Biochemist: How can a nanobody hold a surface where greasy side chains lie among polar ones that are reluctant to shed water? This site on CheD from Vibrio caribbeanicus poses that problem.

The target is: MSKIYVPIGEYRVGNSKDVLHALLGSCVGVAILCAKKDVYGLAHCLLPSAECGQSSGDSRYVDRAIYALLDEMKLLAHEYKYANAVIAGGGNMTMPESTESNKLIGDANVREAEACLNKLGIHISHKDTLGMEGRKMIVYGLDNSCEIQMISRNSAS

The starting binder is: QVQLQESGGGLVQAGGSLRLSCAKSGRNIILAAMGWFRQAPGKEREFVAAINIPPEETNYADSVKGRFTILRDKGMNTAYLQMNSLEPEDTAVYYCAAAKLPSDRAEEYRFWGQGTQVTVSS

Structural biologist: Every structure and binding outcome here is computed, not measured. Numbering is sequential along each chain, and residues are the binder's unless assigned to CheD. Each variant is built on and compared with the best design so far, the template.

Biochemist: How does N28Y in CDR1 with K100L in CDR3 rank?

Structural biologist: About level with the start in predicted binding, so neither edit stays. Neither design can be placed reliably on CheD, leaving no contacts to interpret.

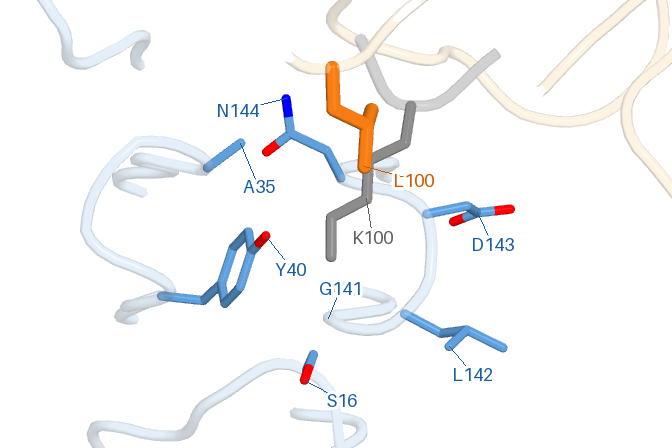
K100L near CheD A35 and N144, with the old side chain gray, the new one orange and target residues blue. Here and below, any dashes link polar atoms that lie close in one sampled model; some don't hold up in repeat predictions, and the text doesn't count them.

Biochemist: Would L101T with R110D, both in CDR3, lose grip?

Structural biologist: Yes, its predicted grip loosens. The loop becomes less greasy and more negative, but without a dependable pose the cause is unclear.

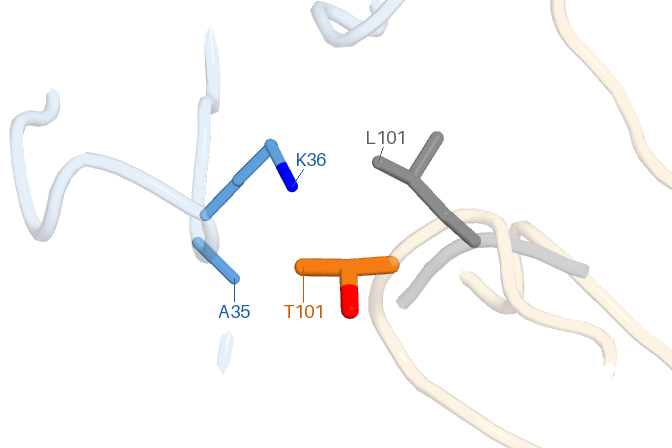
L101T near CheD A35 and K36, with the old binder overlaid on the new pose.

Biochemist: Judge K100E with L101V in CDR3: does binding drop?

Structural biologist: Yes, it is predicted to drop. A charge reverses and a hydrophobe shortens, but placement remains too uncertain to blame either.

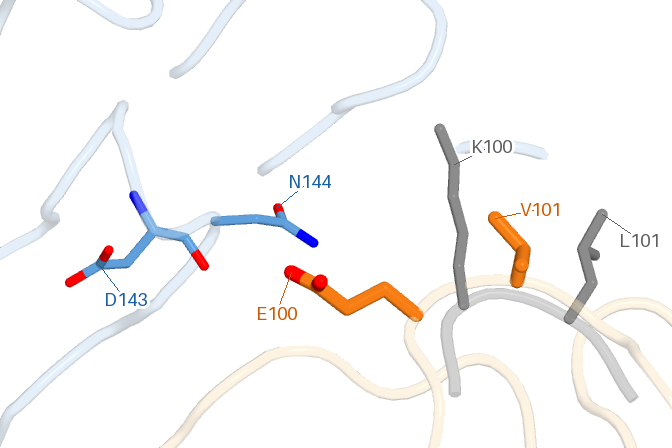
K100E and L101V near CheD D143 and N144, with the old binder overlaid on the new pose.

Biochemist: Where does P54L in CDR2 with R110A in CDR3 rank?

Structural biologist: Below the template in modelled binding. It gives up a rigid proline and a positive charge, again without trustworthy contacts.

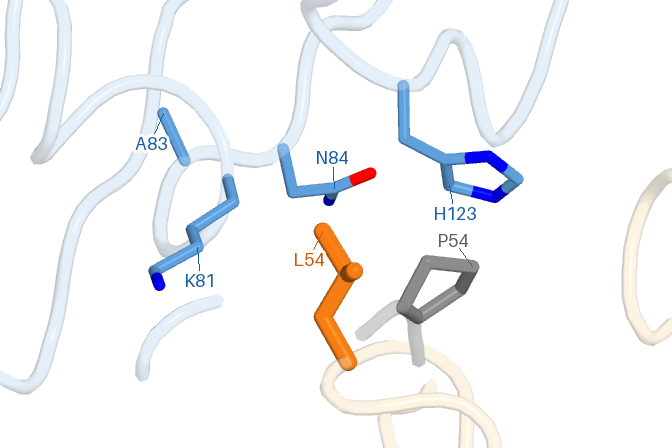
P54L near CheD N84 and H123.

Biochemist: Would I53F in CDR2 with L101F in CDR3 lose grip?

Structural biologist: No, its predicted grip tightens greatly, and it becomes the template. A credible pose emerges, with F53 against CheD's loop residue H123 and F101 against CheD's helical A35. Broad rings may help seat the binder, though their contributions cannot be separated.

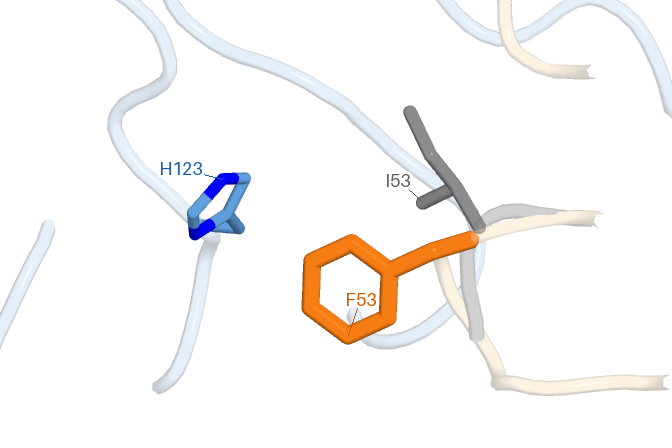
I53F near CheD H123, with the old binder overlaid on the new pose.

Biochemist: Does binding drop with I30V in CDR1 and R110E in CDR3?

Structural biologist: Yes, predicted binding drops sharply, and the pose becomes uncertain. In the template, I30 nestles against CheD L33, N84, V86 and S125, while R110 forms a salt bridge with CheD D143. Glutamate plausibly repels that aspartate, and valine offers less packing surface.

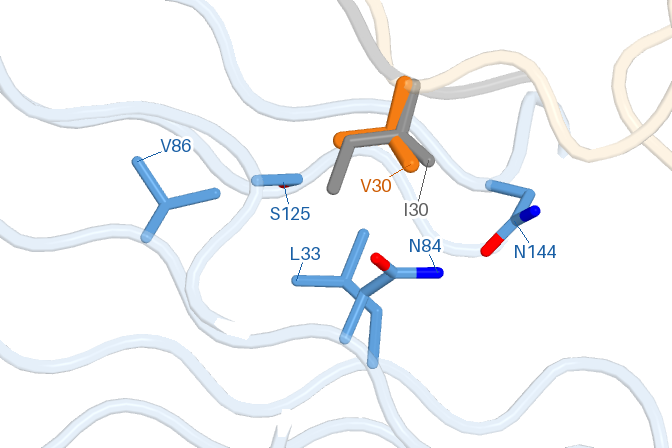
I30V near CheD L33, N84, V86 and S125.

Biochemist: How does L31N in CDR1 rank when paired with the reversion F101L?

Structural biologist: Above the template in predicted binding, so both edits carry forward. L31 lies against CheD D143, whereas N31 only grazes CheD D143 and N144. The restored L101 reaches CheD K36 as well as A35, and I29 gains contact with CheD C146. An amide may suit those polar neighbours better than L31 does, but the edits share the credit.

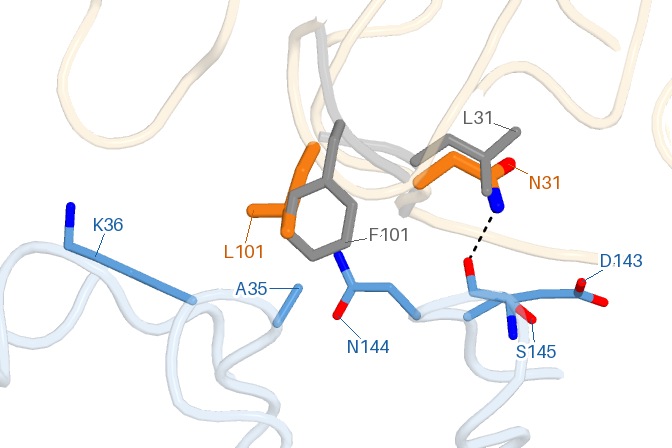
L31N and F101L near CheD A35, K36, D143 and N144.

Biochemist: Would F53W with P54G in CDR2 loosen the hold?

Structural biologist: Yes, considerably, by prediction. F53 and P54 both rest on CheD H123, with proline also meeting CheD N84. Tryptophan merely brushes those residues, and flexible glycine skims CheD K81. I29 loses its packing with CheD C146. New salt bridges, E57 to CheD K36 and K100 to CheD D38, apparently cannot compensate.

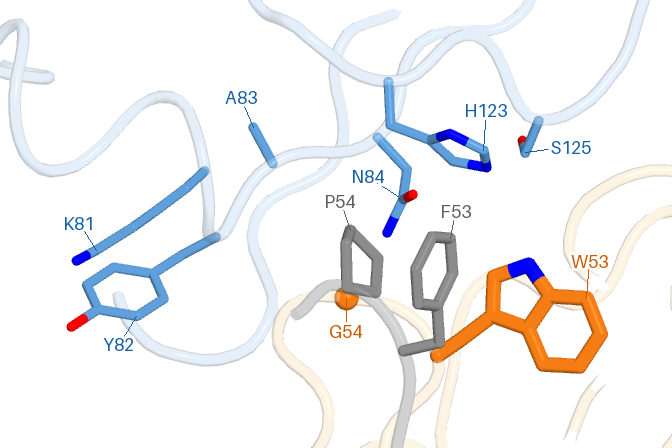
F53W and P54G near CheD K81, N84 and H123.

Biochemist: Judge F53L with P54I at the same positions: does binding fall?

Structural biologist: Yes, modelled binding falls steeply. I54 still meets CheD H123, but L53 finds no lasting contact, and K100 again pairs with CheD D38. Losing the flat ring may be the cost, though that edit is not isolated.

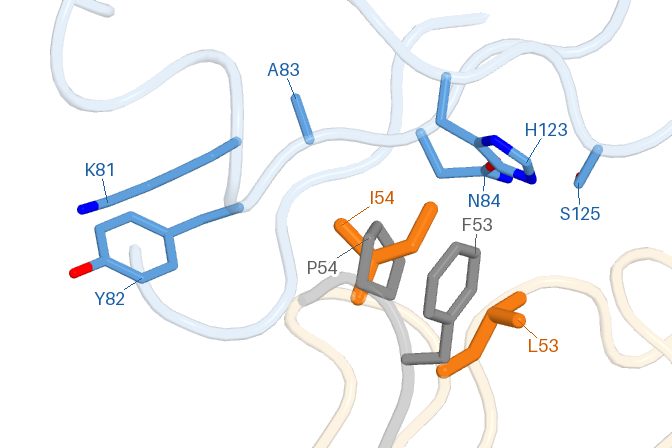
F53L and P54I near CheD N84 and H123.

Biochemist: Where does I29R in CDR1 with K100Q in CDR3 stand?

Structural biologist: Far below the template in predicted binding, with no reliable pose. I29 normally lies against CheD's strand residues H126, C146 and I148, hydrogen bonding backbone to backbone with that cysteine. K100 touches CheD A35 and N144 and bonds to the backbone of CheD G141. Adding charge at the first site or removing it at the second could disrupt these contacts.

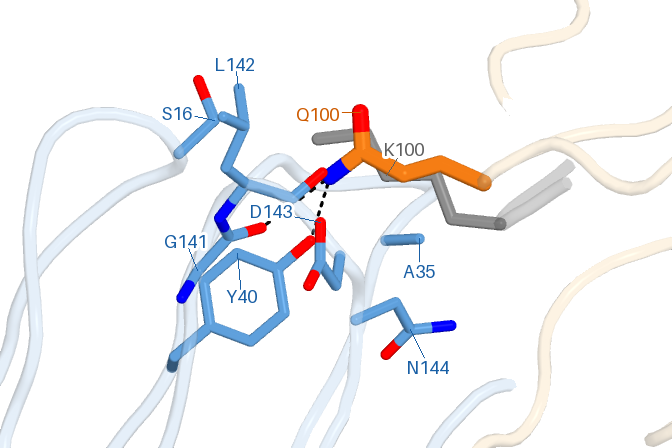
K100Q near CheD A35, G141 and N144.

Biochemist: Would R27Y with I30V in CDR1 lose grip?

Structural biologist: No, its expected grip stays about the same, and the template stands. Tyrosine trades the salt bridge to CheD E147 for packing against CheD Y140 and E147. Valine keeps only CheD N84 and N144. Its tolerance here suggests that R110E drives the earlier loss, although the templates differ.

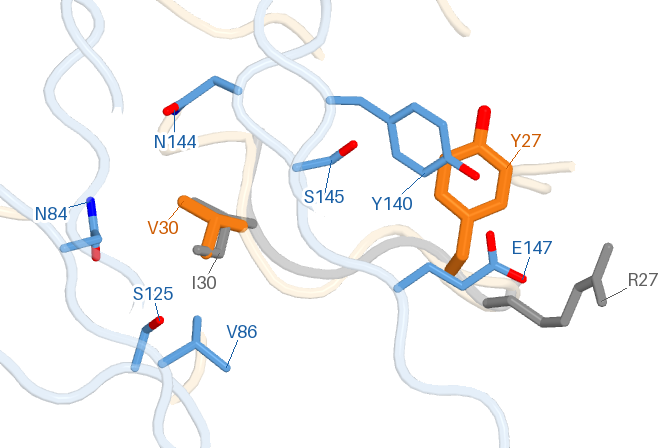
R27Y and I30V near CheD N84, Y140, N144 and E147.

Biochemist: Does binding drop with L101Y and R110Y in CDR3?

Structural biologist: Yes, a large drop is predicted. Y101 keeps CheD A35 but loses CheD K36. Y110 touches CheD D143 without arginine's charge, and R27's salt bridge to CheD E147 also disappears. Lost charge pairing is a plausible cause.

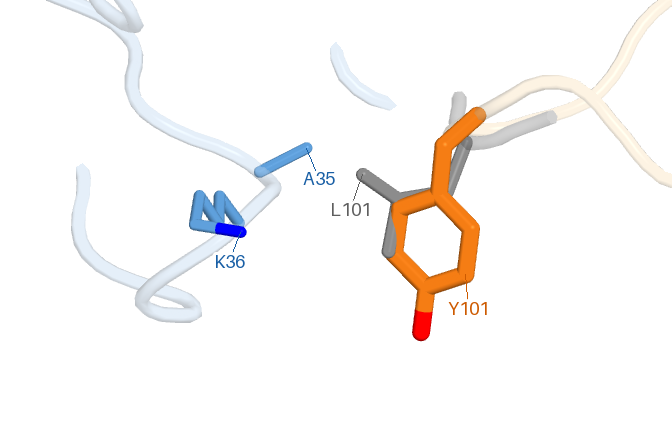
L101Y near CheD A35 and K36.

Biochemist: How does P54Y in CDR2 with L101W in CDR3 rank?

Structural biologist: Far below the template in computed binding. Tyrosine keeps proline's partners and adds a hydrogen bond to CheD H123, while tryptophan retains only CheD A35. I29 loses CheD H126 and C146, including the backbone bond, so the added bulk may displace CDR1.

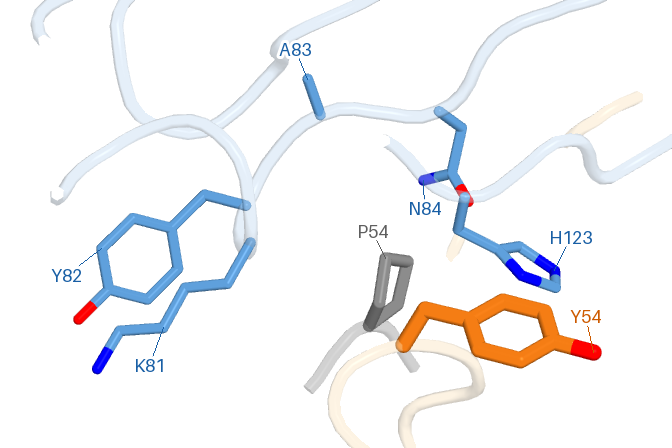
P54Y near CheD N84 and H123.

Biochemist: Would I30F with A32L in CDR1 lose grip?

Structural biologist: Yes, its modelled grip loosens greatly. F30 leaves isoleucine's patch around CheD L33 and V86 for CheD H126, I148 and the backbone of C146, which are I29's partners in the template. L32, like alanine, makes only glancing contact. The larger side chains may shift the loop along the strand.

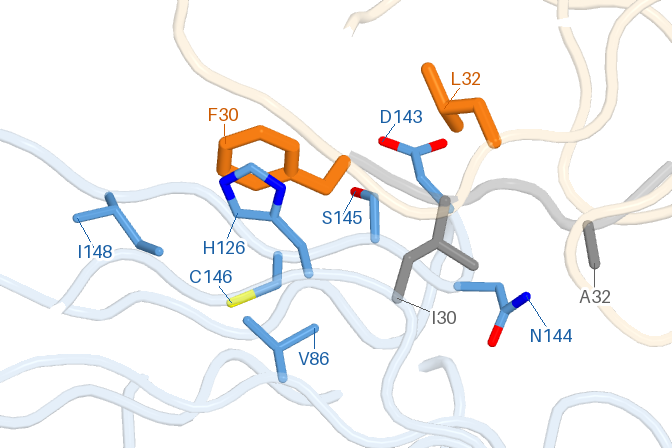
I30F and A32L near CheD H126, D143, C146 and I148.

Biochemist: Judge N31R in CDR1 with F111Y in CDR3: does binding drop?

Structural biologist: Yes, heavily, in the prediction. Both original residues touch CheD only lightly. Arginine now reaches CheD N84 and S125, tyrosine hydrogen bonds to CheD D143, and K100 pairs with CheD D38. These added contacts do not explain the loss.

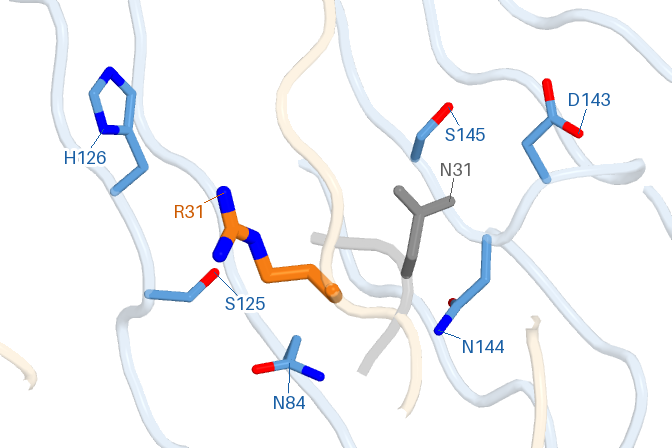
N31R near CheD N84, S125 and N144.

Biochemist: Where does I30L in CDR1 with K100L in CDR3 rank?

Structural biologist: Below the template in predicted binding. L30 leaves isoleucine's patch and only skims CheD D143, N144 and S145, suggesting that branching matters. L100 lies against CheD D143 and N144 but cannot donate lysine's hydrogen bond to CheD G141. Either edit could be responsible.

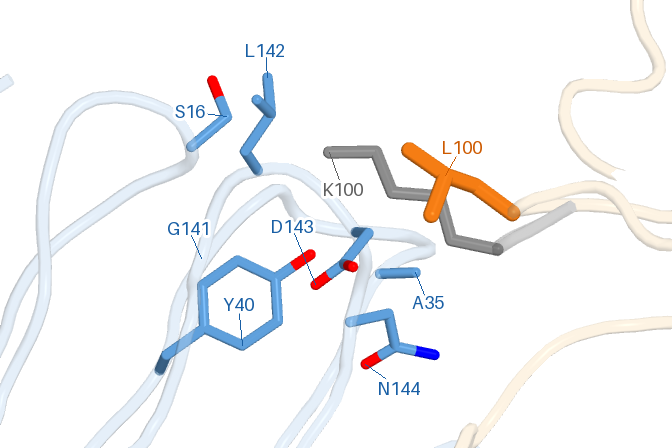
K100L near CheD G141, D143 and N144.

Biochemist: Would N31Y in CDR1 with L101F in CDR3 weaken the hold?

Structural biologist: Yes, it is expected to weaken. Tyrosine settles on CheD S145, and phenylalanine keeps CheD A35 without K36. R27 and N28 gain hydrogen bonds, but I29 loses CheD H126 and C146, suggesting a less favorable seating of CDR1.

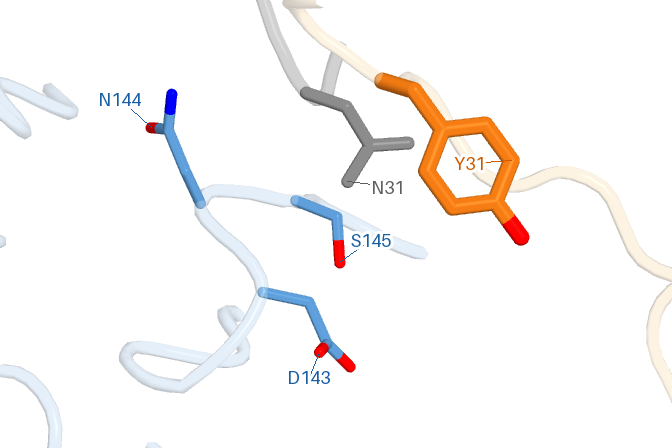
N31Y near CheD D143, N144 and S145.

Biochemist: Does binding drop with I29V in CDR1 and P54I in CDR2?

Structural biologist: No, predicted binding climbs, and both edits stay. The smaller V29 exchanges CheD I148 for V86, keeping CheD H126 and the backbone bond to CheD C146. I54 retains CheD H123, although F53 loses it and K100 releases CheD G141. P54I also appears beside F53L in a much poorer variant, so the accompanying residues seem to matter.

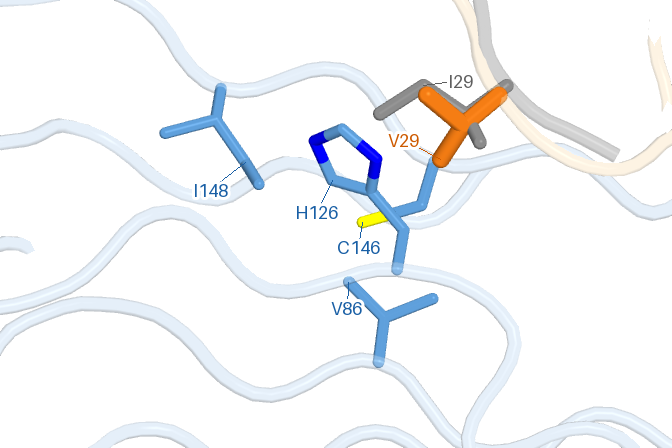
I29V near CheD V86, H126, C146 and I148.

Biochemist: Which design is best overall?

Structural biologist: That one, carrying I29V, L31N, I53F and P54I. Its predicted binding is far better than the start's, with moderate confidence in the interface.

Its sequence is: QVQLQESGGGLVQAGGSLRLSCAKSGRNVINAAMGWFRQAPGKEREFVAAINFIPEETNYADSVKGRFTILRDKGMNTAYLQMNSLEPEDTAVYYCAAAKLPSDRAEEYRFWGQGTQVTVSS

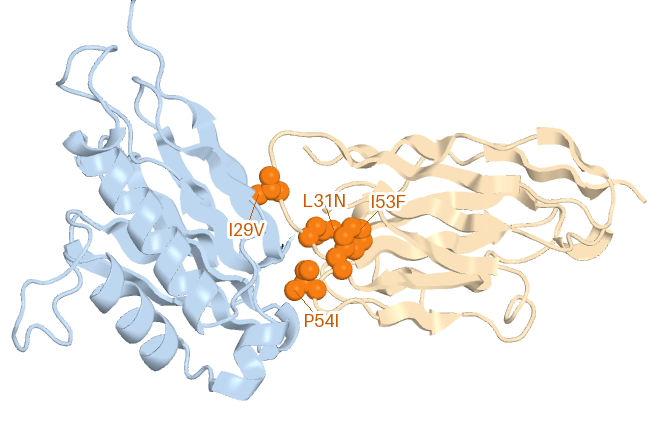
The final complex, with CheD pale blue, the binder pale orange and side chains differing from the start as orange spheres.

Biochemist: What does this target want from a binder?

Structural biologist: The predictions favor CDR1 lying along CheD's strands. That means compact, branched hydrophobes at 29 and 30, backbone pairing from V29 to CheD C146, and a small polar residue at 31, whose backbone pairs with CheD N144. R27 adds a salt bridge to CheD E147, though tyrosine appears tolerable there.

In CDR2 they favor phenylalanine at 53, despite its lost contact, with isoleucine at 54 against CheD H123. In CDR3 they favor lysine at 100 bonding to CheD's backbone, leucine at 101 against CheD A35, and arginine at 110 pairing with CheD D143.

They argue against removing those CDR3 charges, putting charge at 29, or crowding positions 30 to 32 with larger side chains. Extra salt bridges are no guarantee, since K100 gains one with CheD D38 only in variants predicted to bind far worse. Because the edits come in pairs, each single-position preference remains an inference.